A nanobody against a DUF1795 domain-containing protein

The surface this nanobody covered was mostly loop, bordered by strands and a short stretch of helix. It belonged to a DUF1795 domain-containing protein from Acidobacteriota. Every structure and outcome here came from computation, and none from a laboratory measurement.

The target sequence, possibly one domain of the protein, was: MRTWALPLLCTVCLFAESAAGVRWTAPAGWKSEGTRPMRAASYAVPATQPDTENGECVVYFFGAGQGGGIEANIERWKGQFQSAGKPPAAKVNKKTVNTLAVTTVDMSGTYTGMGGPMAVQKTARPGYRLLGAIIEAPGGNLFVKFTGPAKTVGANQQRFEQFVASFRKN

The starting nanobody was: QVQLQESGGGLVQAGGSLRLSCVASGRIDDSNMMVWFRQAPGKERKFVAAILFARTEYAESVKGRFTISRDNAKNTVHLQMNSLKPEDTAVYYCHSKDWYTGDQYWGKGTQVTVSS

Predicted structure:
């Protein structure tokens, strides 16, 4: 008797990265560093000469109703920067991306948030820029934080905008 | 401003269990990232476990054996250590980092010794 069950080939060899009921696509050239319970995604962004340090883009997710509000997290990011001894002015914009409410953030200055939550030493990095996006997803807020040397971030600004534009409900 | 005090260390045979506690002198809540680090003699301090908001994270070497938990009402964080191995021998440090401000605090450590 011939078996009617053929081996099921899993044709889904590529996983869209996802969390909180949404999915996204990483920009070409950004190197995935995997997931952590607190980081739904983490990417190394290759340095653009003459910068020698890579940029970093992290998608944080802490669960439904977790991680704090939009304004609190914008103030958190501003507190990681200094410009003339004070937190910098941030450009904040609101928009809709694929039916998702998104708040974007742009600031520059001396950055002291290197090493993520685990960092023990504060190391100041002058000439840094942050591009952020807080995405109100069905499963809770996603906090997208792209930081790096200003030329590297600037050279990747369009990729970051495309990255944010790729977020959509599952 | 916040002082952390670890307790619960000691000598235990391999395969045994210990429960570490870390008591904070001031209020802690879900936005305090609470971390256990450990440092073996002559080695660098290494991450063990963390809790922040509703998320926990573990070093690969302790997954399935160790559990971090917190009791905000008692300003306490615990590390339940099961199936202990000699390589778990270290001084264990409690660490707090405020998610919003980045303020950091360290405990003085508690010795854990696992005999074979």
């Amino acid at each position: 008797m011939r078996t009617w069950a053929l081996p099921l080939l899993c044709t889904v060899c590529l996983f869209a990265e996802s969390a909180a009921g949404v999915r996204w696509t990483a920009p070409a050239g950004w190197k995935s560093e995997g997931t952590r319970p607190m980081r739904a995604a983490s990417y190394a962004v290759p340095a653009t000469q003459p910068d020698t340090e890579n940029g970093e883009c992290v998608v944080y997710f802490f669960g439904a109703g977790q991680g704090g509000g939009i304004e609190a997290n914008i103030e958190r990011w501003k507190g990681q920067f200094q410009s003339a001894g004070k937190p910098p002015a941030a450009k904040v914009n609101k928009k809709t991306v694929n039916t998702l409410a998104v708040t974007t953030v742009d600031m520059s200055g001396t950055y002291t948030g290197m090493g993520g939550p685990m960092a023990v030493q504060k190391t100041a990095r002058p000439g840094y820029r942050l591009l952020g996006a807080i995405i109100e997803a069905p499963g809770g807020n996603l906090f997208v934080k792209f930081t790096g040397p200003a030329k590297t971030v600037g050279a990747n600004q369009q990729r970051f905008e495309q990255f944010v534009a790729s977020f959509r409900k599952n | 401003q916040v002082q952390l005090q670890e307790s619960g260390g000691g000598l235990v045979q391999a395969g045994g269990s210990l429960r570490l506690s870390c008591v904070a002198s001031g209020r802690i809540d879900d936005s305090n990232m609470m971390v256990w680090f450990r440092q073996a003699p002559g080695k660098e301090r290494k991450f063990v476990a963390a809790i922040l908001f509703a998320r926990t994270e573990y070093a690969e070497s302790v997954k399935g054996r160790f559990t971090i938990s917190r009791d905000n009402a008692k300003n306490t964080v615990h590390l339940q250590m099961n199936s202990l191995k000699p390589e778990d021998t270290a001084v264990y440090y409690c660490h707090s980092k405020d998610w919003y401000t980045g303020d950091q605090y360290w405990g003085k450590g508690t010795q854990v010794t696992v005999s074979s």

Numbering runs sequentially along each chain, without an antibody scheme. Each mutant was compared with the parent sequence, meaning the best design up to that point, and the changes were always in the binder.

We began in CDR3 with Y100V. Once it was introduced, the predicted interaction between binder and target weakened sharply. Y100 had rested against A72 and R76 on the target's helix, but the valine mutant could not be placed reliably. Valine was probably too short to replace the ring.

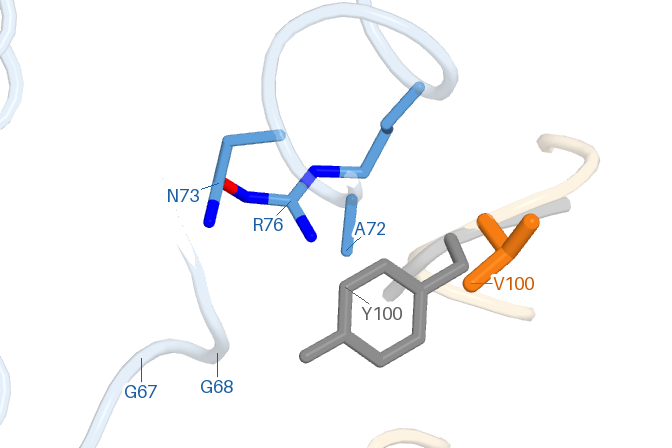
Y100V near target A72 and R76, with the old side chain gray, the new one orange and target residues blue. In every panel, a dashed line is a polar contact in that particular model; some don't hold up in repeat predictions, and the text doesn't count them.

Y100F strengthened predicted binding and became the parent sequence. Phenylalanine kept the contacts with A72 and R76, although binder W99 lost its hydrogen bond to target N73. The ring seemed to be the useful part, and the hydroxyl may have been costly to bury.

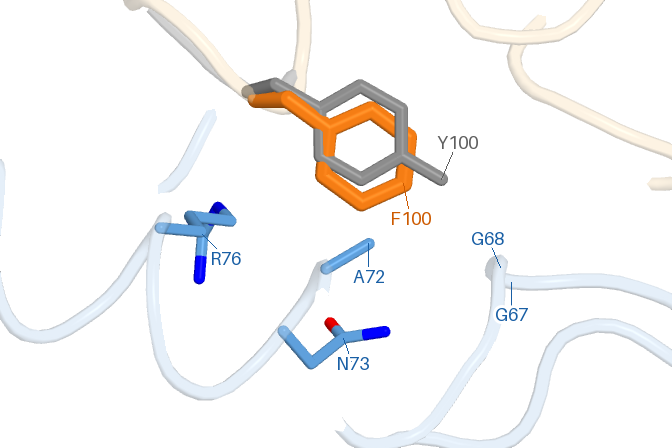
Y100F near target A72, N73 and R76.

Once F100Q was made, the modelled interaction was severely undermined. The ring's contacts with the helix gave way to an uncertain binding arrangement. A flexible, polar amide was presumably a poor substitute for a flat face against alanine and the arginine side chain.

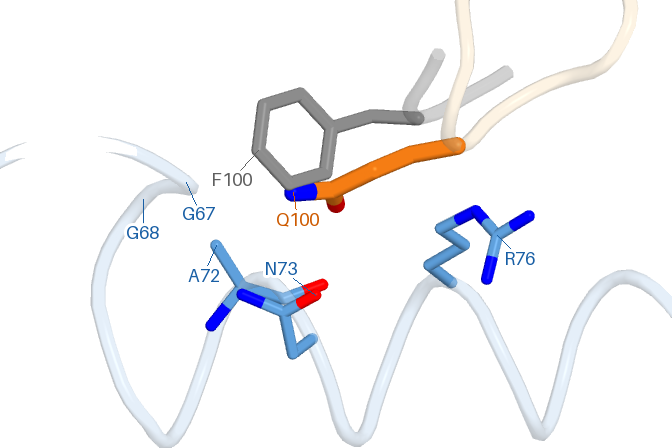
F100Q laid onto the earlier design's pose, near target A72 and R76.

With F53Q in CDR2, the computed interaction became much weaker. F53 had lain against target F62, Q66 and G67, and with glutamine no dependable complex emerged. Glycine leaves backbone exposed, which a ring may cover particularly well.

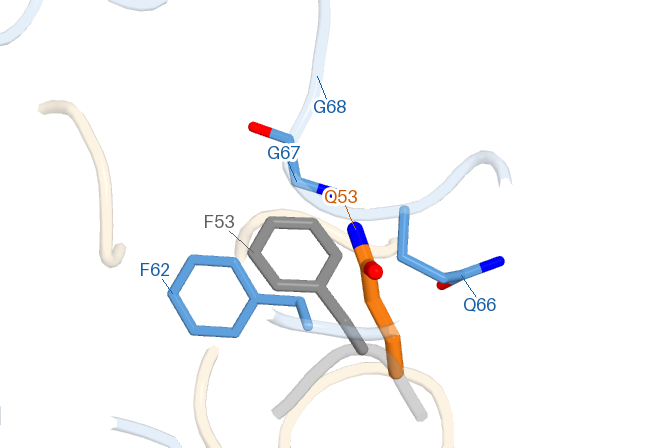
F53Q laid onto the earlier design's pose, near target F62, Q66 and G67.

W99Q greatly weakened predicted binding. This CDR3 tryptophan had touched target Y60, F62, R76 and P117, while its backbone hydrogen-bonded to R76. The mutant's position on the target was uncertain, suggesting that the broad indole was needed to bridge strand, loops and helix.

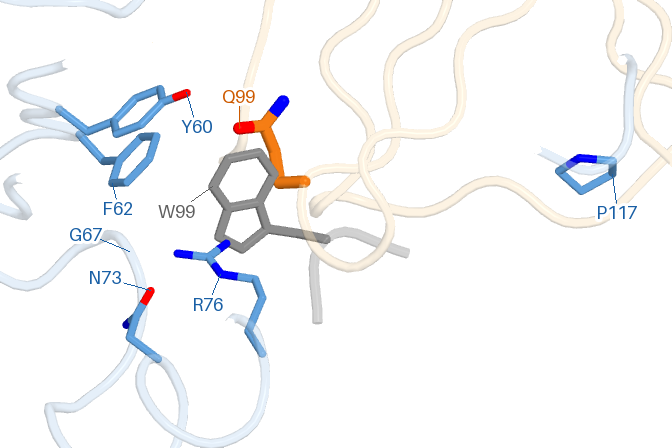
W99Q among target Y60, F62, R76 and P117.

Once F100I was made, the expected interaction was badly undermined. Isoleucine still met target A72 but no longer R76. Binder W99 and K97 lost hydrogen bonds to R76 and P117, respectively, and binder E57 left P37. Hydrophobicity alone was apparently insufficient at a position where only aromatic residues had done well.

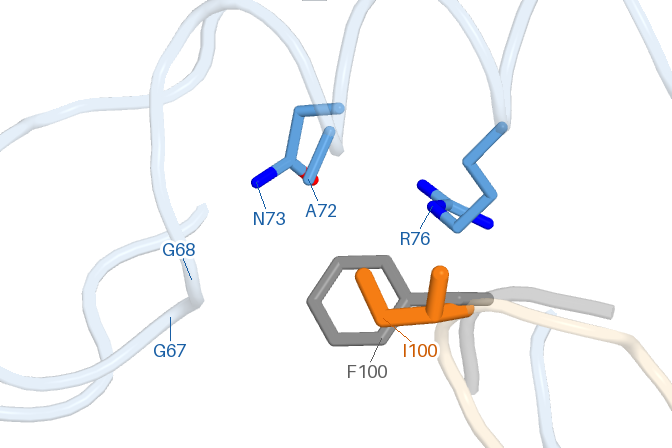
F100I near target A72 and R76.

After D30H was introduced in CDR1, the predicted interaction persisted essentially unaltered, and the parent was kept. Both residues merely grazed target Q66, and a new contact between binder E57 and target R36 brought no clear benefit. This peripheral position seemed indifferent to losing its charge.

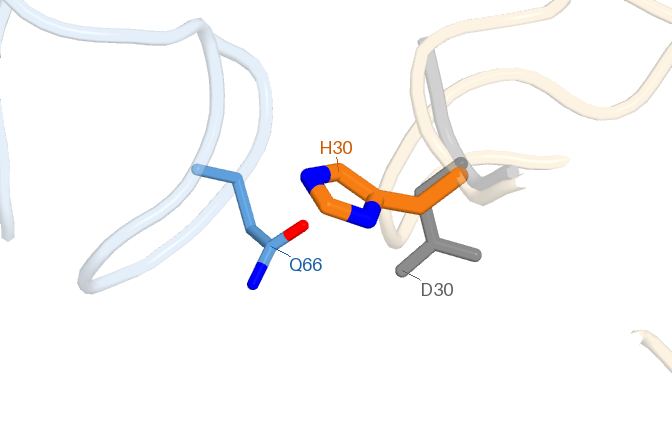
D30H beside target Q66.

L52V weakened modelled binding. The CDR2 leucine had reached both M38 and F62 on the target, whereas valine reached only M38. Binder W99 also lost touch with target Y60. The shorter side chain probably left this hydrophobic patch underfilled.

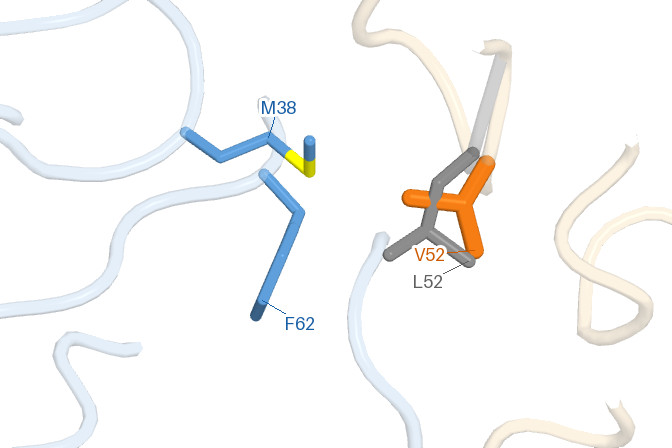
L52V near target M38 and F62.

Once L52F was made, the predicted interaction was undermined, this time severely. Phenylalanine retained M38 and F62, and binder W99 regained its hydrogen bond to N73. However, W99 left Y60, binder R55 left P37, and binder K97 lost its bond to the P117 backbone. The ring may have displaced its neighbours, so leucine looked like the best fit of the sizes tried.

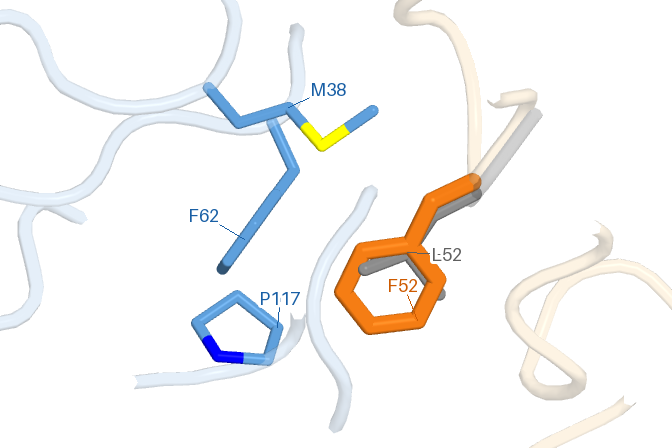
L52F near target M38, F62 and P117.

With M33I in CDR1, the computed interaction stayed about the same, and the change was not kept. Methionine had touched target P117 and M118, and isoleucine kept only P117. Meanwhile, binder H95 met V120 and binder K97 gained a hydrogen bond to the G116 backbone, which perhaps offset the loss.

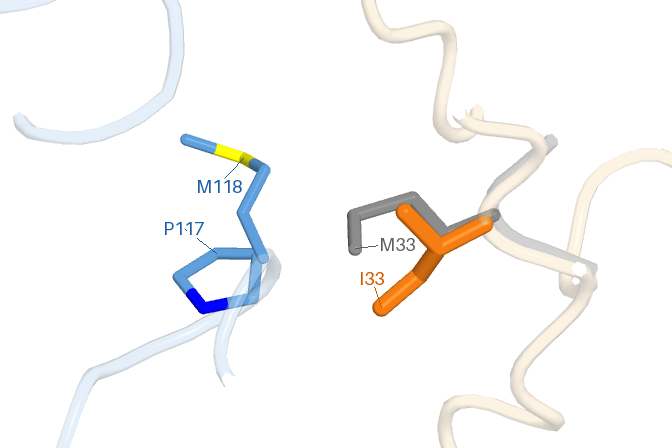
M33I beside target P117 and M118.

E57D, in CDR2, strengthened predicted binding and joined Y100F in the parent sequence. In the previous parent, glutamate had formed a salt bridge with target R36 and touched P37 and M118. Aspartate instead lay against P37 and M38 and hydrogen-bonded to the M38 backbone. Binder R55 traded its P37 contact for a bond to the R39 backbone, framework F47 met P37, and W99 recovered its bond to N73, though K97 lost its bond to P117. A close fit to this loop's backbone was apparently worth more than the salt bridge.

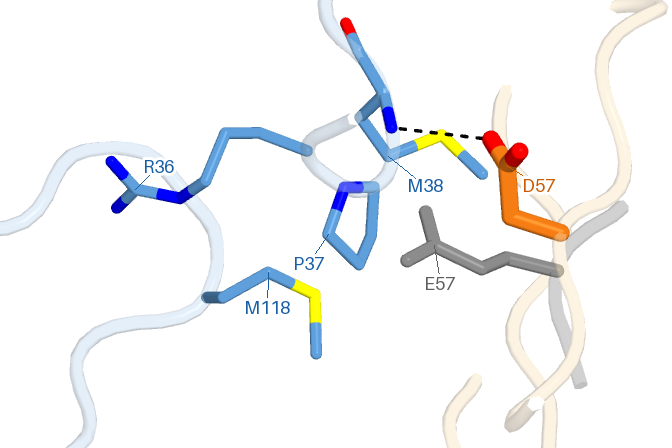
E57D near target R36, P37, M38 and M118.

Once D57Y was made, the modelled interaction was heavily undermined. Tyrosine still touched P37 and M38 but lacked the backbone hydrogen bond. Binder R55 lost its hold on M38 and R39, and F47 left P37, while K97 regained its bond to P117. The bulky ring probably disrupted the network around the short carboxylate.

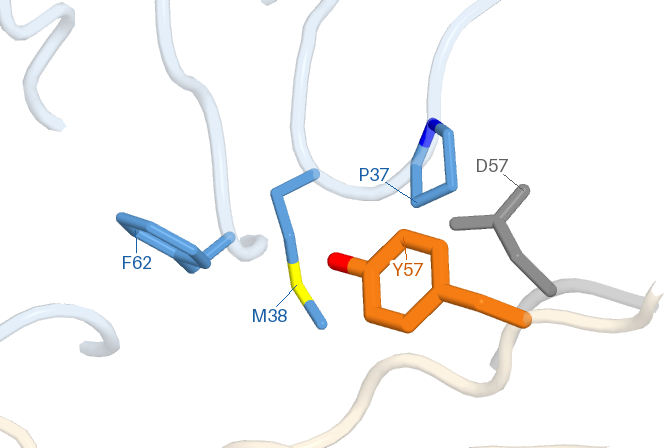
D57Y near target P37, M38 and F62.

When R55Y was introduced, the predicted interaction weakened drastically. This CDR2 arginine had lain along target M38 and F62 and hydrogen-bonded to the R39 backbone. With tyrosine, no trustworthy placement was found. A rigid ring presumably could not follow the same path.

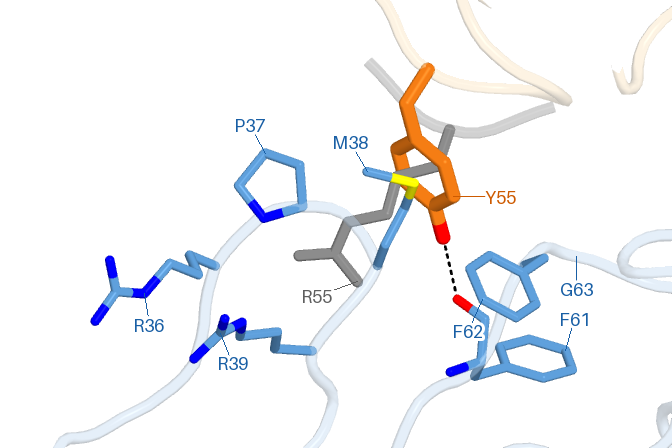
R55Y near target M38, R39 and F62.

R55A also greatly weakened computed binding. Alanine still touched M38 and F62 but could not bond to R39. Binder D57 lost its grip on M38 and moved toward M118, F47 left P37, and a new bond from the binder's A54 backbone to Q66 did not compensate. Both replacements suggested that arginine's reach and hydrogen-bonding tip mattered.

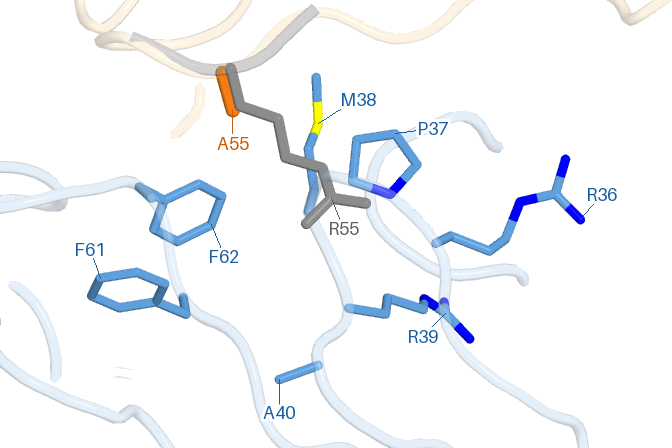
R55A near target M38, R39 and F62.

Once T56I was made, the predicted interaction was strengthened, and the change entered the parent sequence. Threonine and isoleucine both only brushed target M38, so the contacts did not explain the gain.

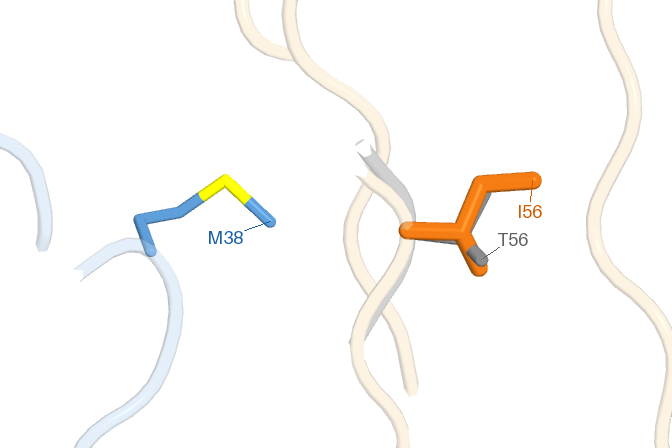
T56I beside target M38.

With F53L, the modelled interaction weakened sharply. Phenylalanine had covered target F62, Q66 and G67, while the leucine mutant had no reliable placement. Since leucine, like glutamine, fared poorly, the flat aromatic shape probably mattered beyond simple hydrophobicity.

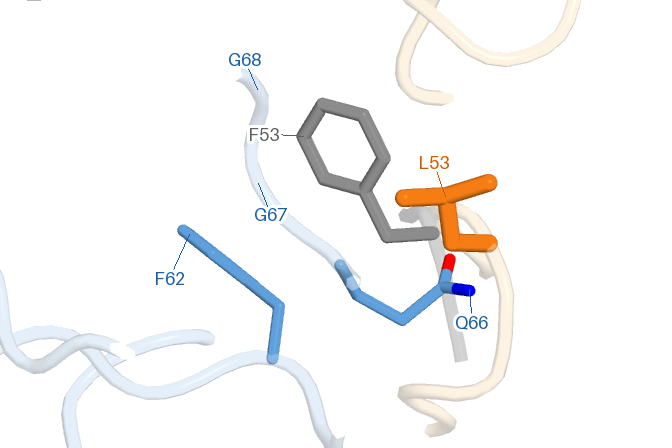
F53L laid onto the earlier design's pose, near target F62, Q66 and G67.

The best design overall carried T56I/E57D/Y100F. It was predicted to bind far better than the start, with a confidently modelled interface.

Its sequence was: QVQLQESGGGLVQAGGSLRLSCVASGRIDDSNMMVWFRQAPGKERKFVAAILFARIDYAESVKGRFTISRDNAKNTVHLQMNSLKPEDTAVYYCHSKDWFTGDQYWGKGTQVTVSS

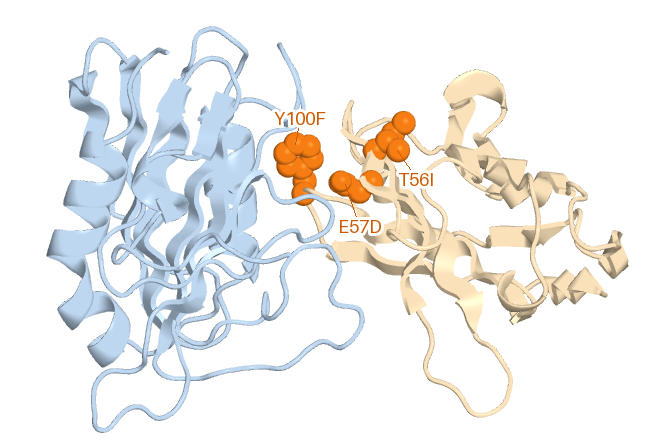
The whole final complex, with the target pale blue, the binder pale orange and the side chains changed by T56I/E57D/Y100F as orange spheres.

For this target, the predictions favored aromatic faces on the binder: F53 over target F62, Q66 and G67, W99 among Y60, F62, R76 and P117, and F100 against G68, A72 and R76. They favored a medium-sized leucine at 52 against M38 and F62, along with a long arginine at 55 and a short aspartate at 57 to hydrogen-bond to the backbone of R39 and M38. Isoleucine was preferred at 56 for unclear reasons, and positions 30 and 33 tolerated the changes tried. Binder K97, Q104 and W106 held the target's G116 to V120 loop but were never varied. The predictions argued against replacing the aromatic residues with polar or aliphatic ones, shortening 52 or 55, and putting rings at 52, 55 or 57.